# Mutating a minibinder against L-threonylcarbamoyladenylate synthase

The target is L-threonylcarbamoyladenylate synthase from Bacteroidota.

Target sequence: MQNEINDCLKVLKTGGVILFPTDTIWGLGCDATDQNAVNKVFDLKKRDKQKPLVILLYDENRLFDYVKDVPDVAFDLIELSDAPLTIIYSNAKNLAAEVIADDGSVAIRICKSDACSEVLKRFRKPIVATSANFSNKKAPADFNDISPDLIEKVDFVYNSEYYNTNKKPSQIIKINNDSTFKIIRS

Starting binder: MTLIEILEKVAKMSPDDFRRFKRLFELDMIELLRERDWDDESRQRFIKEFKIFWKLVRSAHRAYMREQQ

Folding the sequences together gives this model.
């Protein structure tokens, strides 16, 4: 357990790609502030770079490092949320360009799930999370559905014995510049 | 039903339906506070979360109503 976390963090810090459990499904991840690492994820998936990625963060107080103006309503939504929730914020900063949408927005999910919380907490920077499949394939429901070819291409694989992940995609809310919000996916 | 699902439904209410929802929901919450055997910490947590929920509900409804204009 502790050696696994240390090895995962080392791979993240050196720009590697990880396969890890999340509060939704298993994901491909990397340091969201490392442009080369993010490009590796796009290349590995054969993913269209116009489709922005979701990034995970443990501590909602770190949002101020990556979003210029974090509206108070974000903290209310995070506090009361009873399912995995992705919030789209305006005016992203300090992130790799490829995780930021054309309009300057970024999709961030605060994730405190036991599945990935220790890596997220200790890394302290956002981690890319995208489905663990090649882009023309179905998102895997659990670890055993992940292609062995994809597993061979990542730099670190988290211990697969640990979690049965939530198979539903996260809910999505966009927070507007005036602090109102719109529900994108419930 | 999750929080986000509730917010989505309530945001789309007409002003009249929203006022009716607010009245009925407040009465239900008062009844829950009276009927259950609360310890102090659990009661205070419930009241706090209720207040935050209402702030979110009002914000969602105002945003939807503005979009309809």
């Amino acid at each position: 357990m502790q050696n696994e976390i240390n090895d995962c963090l080392k791979v993240l810090k050196t720009g590697g790609v990880i396969l890890f459990p999340t509060d939704t499904i298993w994901g491909l991840g990397c340091d969201a502030t490392d442009q080369n690492a993010v490009n590796k994820v796009f290349d590995l998936k054969k993913r269209d770079k116009q489709k922005p990625l979701v990034i995970l963060l443990y501590d909602e107080n770190r949002l101020f490092d990556y979003v210029k103006d974090v509206p108070d309503v974000a903290f209310d939504l995070i506090e009361l949320s009873d399912a995995p929730l992705t919030i789209i914020y305006s005016n992203a900063k300090n992130l790799a360009a490829e995780v930021i949408a054309d309009d300057g927005s970024v999709a961030i999910r605060i994730c405190k799930s036991d599945a990935c919380s220790e890596v997220l907490k200790r890394f302290r920077k956002p981690i890319v999370a995208t489905s663990a499949n090649f882009s023309n394939k179905k998102a895997p429901a659990d670890f055993n559905d992940i292609s062995p070819d994809l597993i061979e291409k990542v730099d670190f694989v988290y211990n697969s014995e640990y979690y049965n992940t939530n198979k539903k995609p996260s809910q999505i809310i966009k927070i507007n510049n005036d602090s109102t919000f719109k529900i994108i996916r419930s | 039903m999750t929080l986000i699902e509730i917010l989505e439904k309530v945001a789309k209410m007409s002003p009249d339906d929203f006022r009716r929802f607010k009245r009925l929901f407040e009465l239900d919450m008062i009844e829950l506070l009276r009927e259950r055997d609360w310890d102090d910490e659990s009661r205070q947590r419930f009241i706090k979360e209720f207040k935050i929920f209402w702030k979110l509900v009002r914000s969602a409804h105002r945003a939807y109503m503005r979009e309809q204009q």

All structures and effects on binding described here are computed predictions, and none has been tested by experiment.

## Trial 1

Problem: The binder takes tyrosine in place of Glu5, which only grazes the target, and valine in place of Ile52, which rests against target Asp76 and Leu80. How does it compare with its parent sequence, the starting binder?

Solution: It underperforms in silico and is discarded. Tyr5 meets target Ser186, but the shorter Val52 loses Leu80. Reduced hydrophobic packing may be the cost, though either mutation could be responsible.

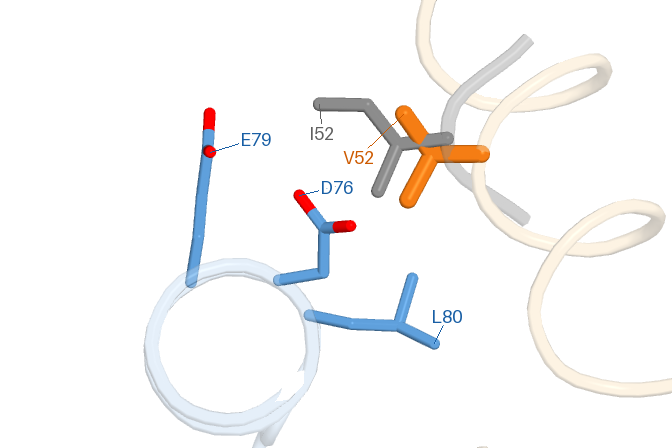
Valine (orange) in place of Ile52 (gray), with target Asp76, Glu79 and Leu80 (blue). Each close-up shows one of several predicted models, with close polar atoms joined by dashes; a bond that most other predictions lack is treated as absent in the text.

## Trial 2

Problem: Binder Ile4 nestles among target Leu85, Gln171, Ile173, Ile183 and Ser186, while Glu49 touches target Leu80. What happens with asparagine in place of Ile4 and tyrosine in place of Glu49?

Solution: The variant underperforms severely in silico. No reliable bound arrangement emerges, but polar asparagine is plausibly a poor partner for that largely hydrophobic patch.

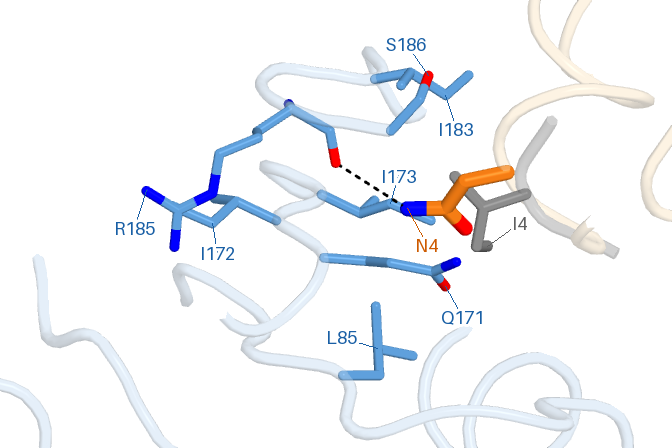
Asparagine in place of Ile4, near target Leu85, Ile173 and Ile183.

## Trial 3

Problem: In the binder's third helix, Lys48 forms a salt bridge with target Glu79, and Leu56 contacts target Asp76 and Leu77. How do isoleucine in place of Lys48 and valine in place of Leu56 fare?

Solution: Together they underperform by a wide margin in silico. Ile48 makes no lasting contact, and Val56 touches target Leu80 and Phe181 instead. The lost charge pair and altered packing may both contribute.

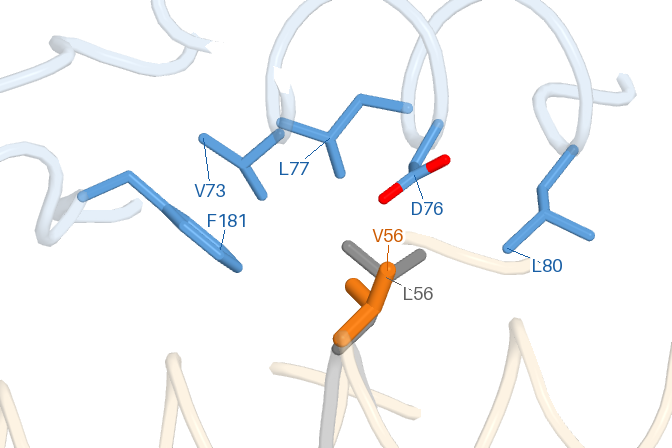
Valine in place of Leu56, near target Leu77, Leu80 and Phe181.

## Trial 4

Problem: Binder Thr2, in a loop, touches target Asp82 and hydrogen-bonds to Gln171. What follows from asparagine in place of Thr2, plus methionine in place of Ile52, beside target Asp76 and Leu80?

Solution: The parent sequence outperforms this variant in silico. Asn2 keeps the hydrogen bond and Met52 adds target Glu79. However, target Asp82 loses both its contact with position 2 and its bond to binder Leu3's backbone, which may outweigh that gain.

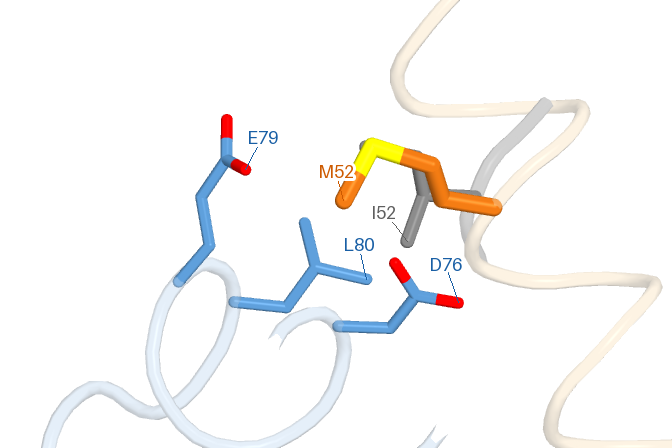
Methionine in place of Ile52, beside target Asp76, Glu79 and Leu80.

## Trial 5

Problem: What about glutamine in place of Thr2, which engages target Asp82 and Gln171, with valine in place of Lys48, the partner of target Glu79?

Solution: This pair underperforms in silico. Gln2 preserves both of threonine's interactions, whereas Val48 makes no stable contact, so the missing salt bridge is the likelier cause.

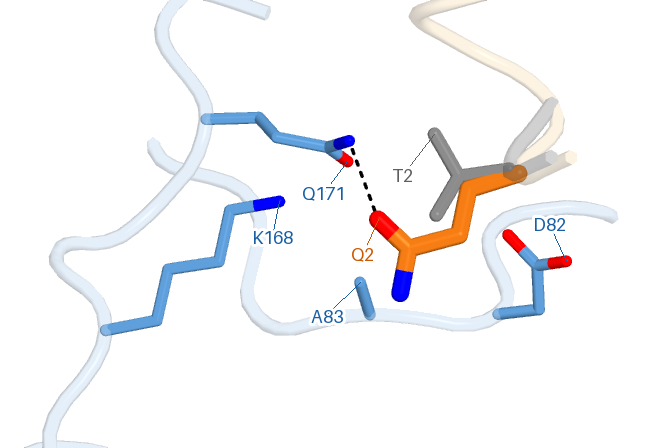
Glutamine in place of Thr2, near target Asp82 and Gln171.

## Trial 6

Problem: Binder Glu8 lies against target Ile183 and hydrogen-bonds to Ser186. What comes of aspartate in place of Glu8, with glutamine in place of Leu56, next to target Asp76 and Leu77?

Solution: In silico, the design greatly underperforms. The model cannot place it convincingly, perhaps because a polar amide suits leucine's greasy surroundings poorly. The shorter Asp8 could also contribute.

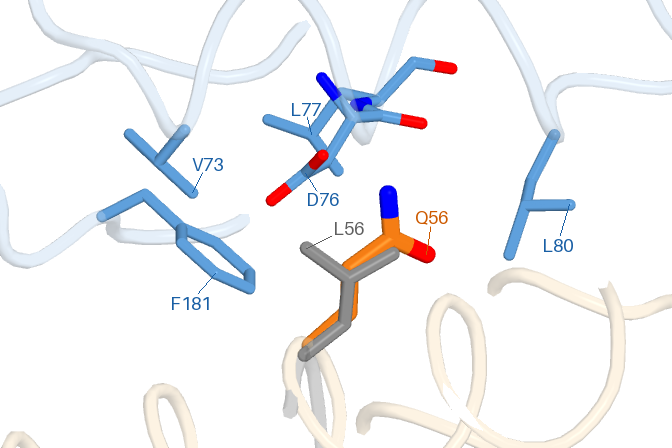
Glutamine in place of Leu56, overlaid on the parent's pose near target Leu77, Leu80 and Phe181.

## Trial 7

Problem: Late in the binder's third helix, Ser59 skims target Ser179, Thr180 and Phe181, and Ala63 touches target Thr180. What do leucine in place of Ser59 and glutamate in place of Ala63 do?

Solution: The variant outperforms the starting binder in silico and becomes the parent sequence. Leu59 settles against target Val73, Ser179, Thr180 and Phe181. Glu63 hydrogen-bonds to target Asn176 and Thr180 and contacts Phe181 and Lys182. Both longer side chains appear to fill unused space, so neither earns sole credit.

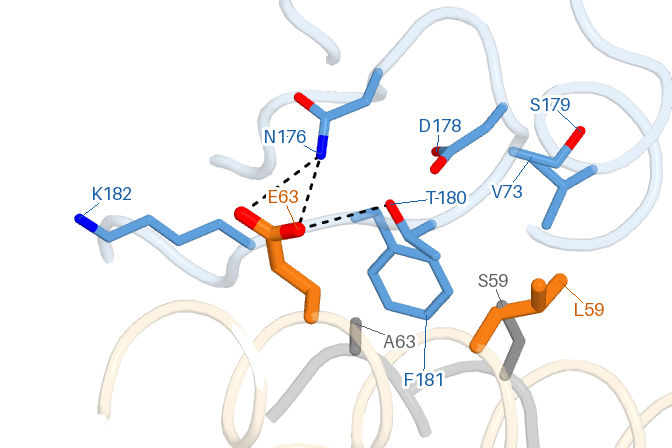
Leucine in place of Ser59 and glutamate in place of Ala63, with target Val73, Asn176, Thr180 and Phe181.

## Trial 8

Problem: Binder Ile4 occupies the patch around target Ile173, and Ala60 sits against target Phe181. How does the design respond to asparagine in place of Ile4 and leucine in place of Ala60?

Solution: It underperforms heavily in silico, with no trustworthy complex to inspect. A second such result casts suspicion on Asn4, although Leu60 might also crowd the target's aromatic ring.

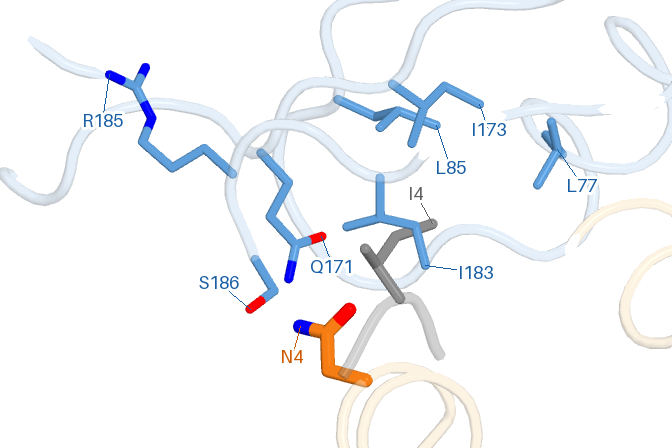
Asparagine in place of Ile4, overlaid on the parent's pose near target Leu85, Ile173 and Ile183.

## Trial 9

Problem: Binder Glu5 now touches target Ser186, and Glu63 bonds to target Asn176 and Thr180. What results from serine in place of Glu5 and glutamine in place of Glu63?

Solution: The mutant underperforms in silico. Ser5 hardly reaches the target, and Gln63 trades glutamate's contacts for a hydrogen bond to target Phe181's backbone. Losing either acidic side chain could matter.

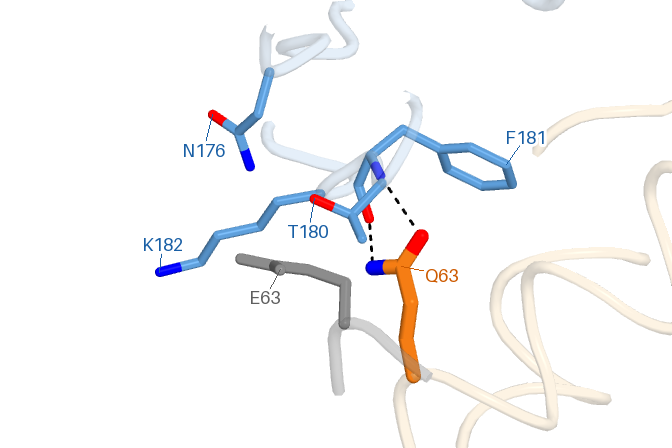
Glutamine in place of Glu63, near target Asn176, Thr180 and Phe181.

## Trial 10

Problem: Binder Ile4 reaches from target Leu85 to Ile183, while Leu27, in the binder's second helix, has no regular target contact. What is the effect of valine in place of Ile4 and alanine in place of Leu27?

Solution: Performance is about level in silico, and the parent sequence stays. Val4 gives up target Leu85 but holds the remaining patch, suggesting that a smaller hydrophobic residue suffices.

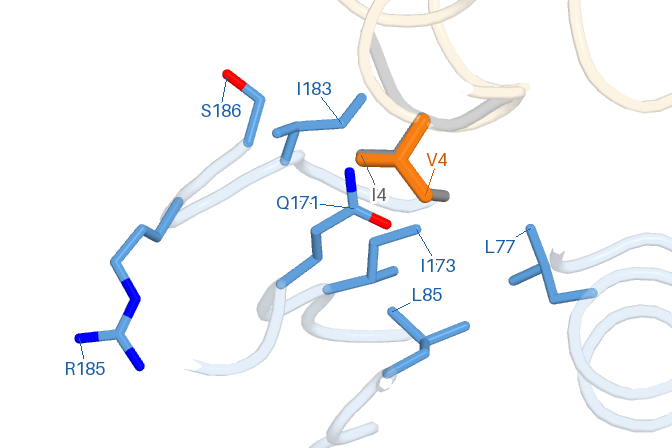
Valine in place of Ile4, near target Leu85, Ile173 and Ile183.

## Trial 11

Problem: Valine in place of Ile4, on that same patch, now accompanies aspartate in place of Glu63, the partner of target Asn176 and Thr180. How does this combination do?

Solution: It roughly ties in silico and is not kept. Val4 again loses target Leu85, while Asp63 touches target Thr180 and bonds to Phe181's backbone. Glutamate's particular hydrogen bonds therefore seem dispensable.

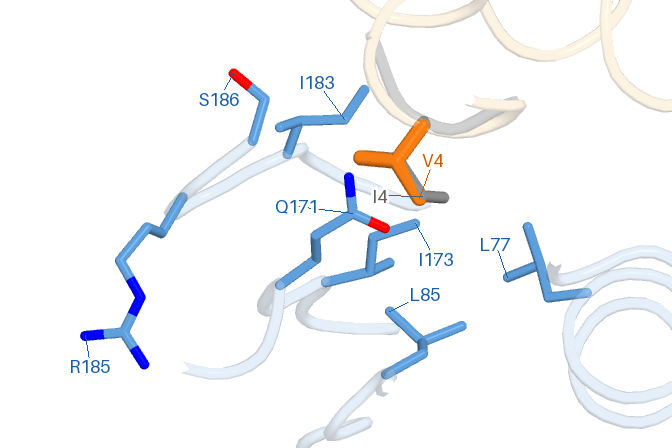
Valine in place of Ile4, with target Gln171, Ile173 and Ile183.

## Trial 12

Problem: Consider tyrosine in place of Glu5, which contacts target Ser186, and asparagine in place of Glu63, which bonds to target Asn176 and Thr180. What is the outcome?

Solution: These mutations underperform in silico. Tyr5 merely brushes the target, and Asn63 bonds to target Phe181's backbone. Since similarly sized aspartate is tolerated, negative charge near target Lys182 may help, but both amide variants also lack binder Glu5.

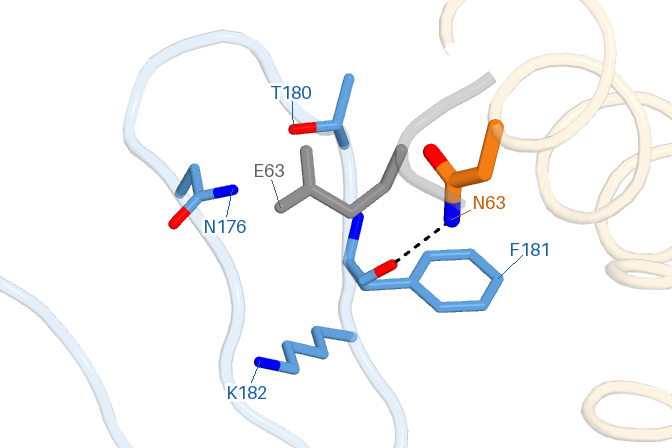
Asparagine in place of Glu63, near target Thr180, Phe181 and Lys182.

## Trial 13

Problem: Binder Leu3 and Glu49 both touch target Leu80, and Leu3's backbone bonds to target Asp82. What changes with methionine in place of Leu3 and arginine in place of Glu49?

Solution: This design outperforms the parent sequence in silico and replaces it. Met3 retains leucine's interactions and adds packing against target Asp82. Arg49 hydrogen-bonds to the backbone of target Glu79 and Leu80, while binder Phe53 takes over the Leu80 contact from Ile52. Flexible methionine and positive arginine may each suit this acid-flanked leucine.

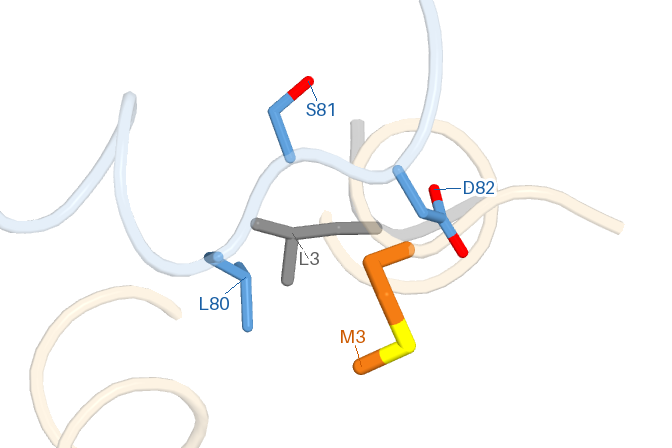
Methionine in place of Leu3, beside target Leu80, Ser81 and Asp82.

## Trial 14

Problem: Neither Arg58 nor Met65, in the binder's third helix, consistently contacts the target. How do glutamate in place of Arg58 and glutamate in place of Met65 perform?

Solution: They underperform in silico. Neither glutamate engages the target, and the mixed shifts elsewhere offer no clear explanation. Added negative charge might be unfavorable near an acidic target surface.

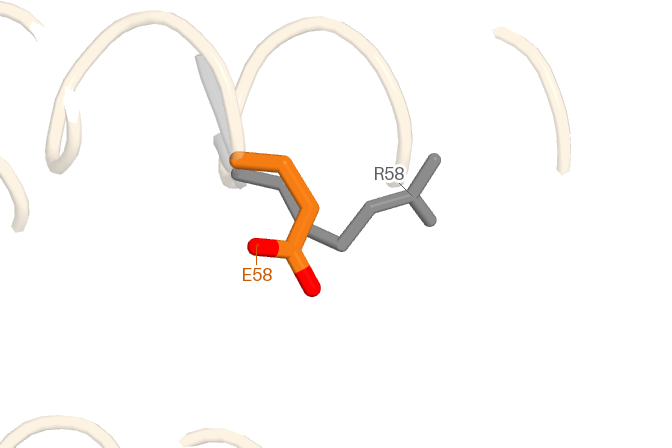
Glutamate in place of Arg58, with no target residue near enough to draw.

## Trial 15

Problem: Binder Thr2 bonds to target Gln171, and Leu56 now fits among target Asp76, Leu77, Leu80 and Phe181. What happens with histidine in place of Thr2 and tryptophan in place of Leu56?

Solution: The parent sequence far outperforms this variant in silico. No dependable placement is found. Tryptophan may be too bulky for the site, though histidine's part cannot be separated.

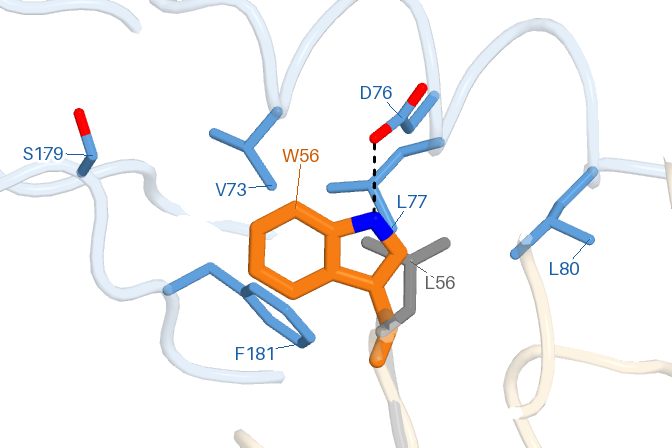
Tryptophan in place of Leu56, near target Leu77, Leu80 and Phe181.

## Trial 16

Problem: Binder Glu8 engages target Ile183 and Ser186, whereas binder Asp28 lacks a steady target partner. What follows from alanine in place of each?

Solution: Little changes in silico, so the parent sequence is retained. Ala8 still touches target Ile183 but loses the bond to Ser186, which apparently contributes little.

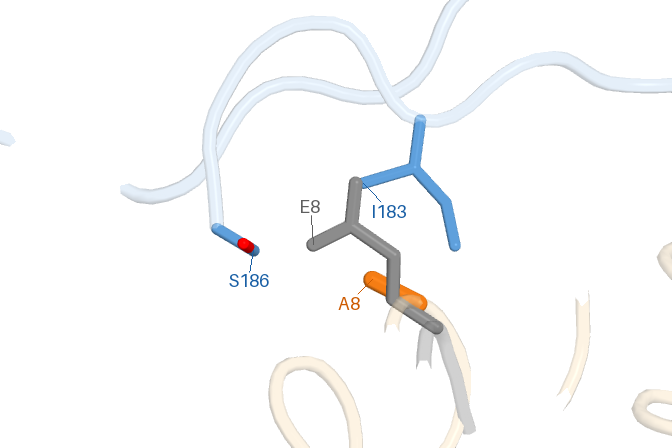
Alanine in place of Glu8, beside target Ile183 and Ser186.

## Trial 17

Problem: Binder Arg34 has no persistent target contact, and Ile52 now lies against target Asp76 and Glu79. How do glutamate in place of Arg34 and valine in place of Ile52 fare?

Solution: The variant roughly matches the parent sequence in silico and is not adopted. Val52 keeps only target Asp76. Unlike in trial 1, it has no contact with target Leu80 to lose, which may explain the tolerance.

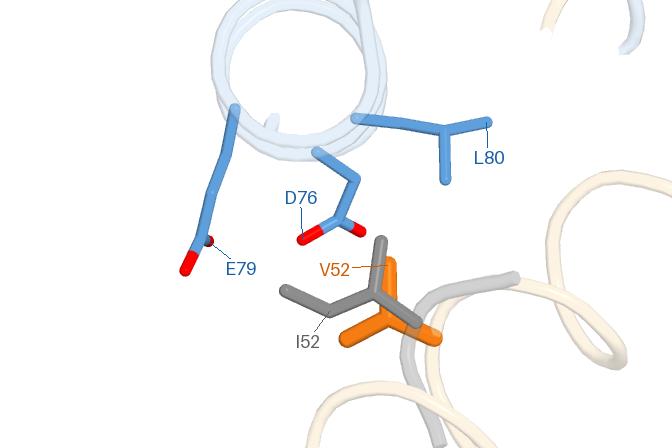
Valine in place of Ile52, near target Asp76, Glu79 and Leu80.

## What the target wants

The best design in silico comes from trial 13 and carries Met3, Arg49, Leu59 and Glu63.

Final binder: MTMIEILEKVAKMSPDDFRRFKRLFELDMIELLRERDWDDESRQRFIKRFKIFWKLVRLAHREYMREQQ

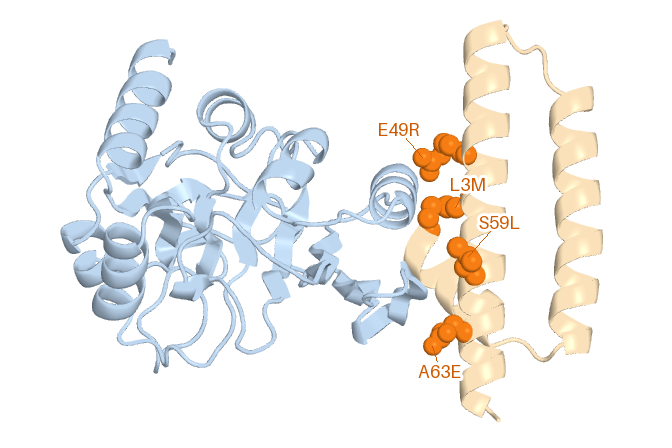
The final complex, with the target pale blue, the binder pale orange and side chains changed from the start as orange spheres.

The predictions favor hydrophobic residues on the binder's first and third helices: isoleucine or valine at position 4 against target Ile173 and Ile183, and leucine at 56 against target Leu77, Leu80 and Phe181. Binder Leu7, Leu59 and Ala60 also cover target Phe181, while Met3 and Phe53 meet target Leu80.

Around this core, they favor threonine at binder position 2, positive side chains at 48 and 49, and acidic ones at 5 and 63. These preferences are inferred from paired mutations, and Lys48 and Glu63 show no steady target contact in the final model.

Predicted binding suffers most in variants with asparagine at 4 or a smaller, polar or much larger residue at 56, so these are the first choices to avoid. Adding glutamates at both 58 and 65 is also disfavored, even though neither steadily touches the target.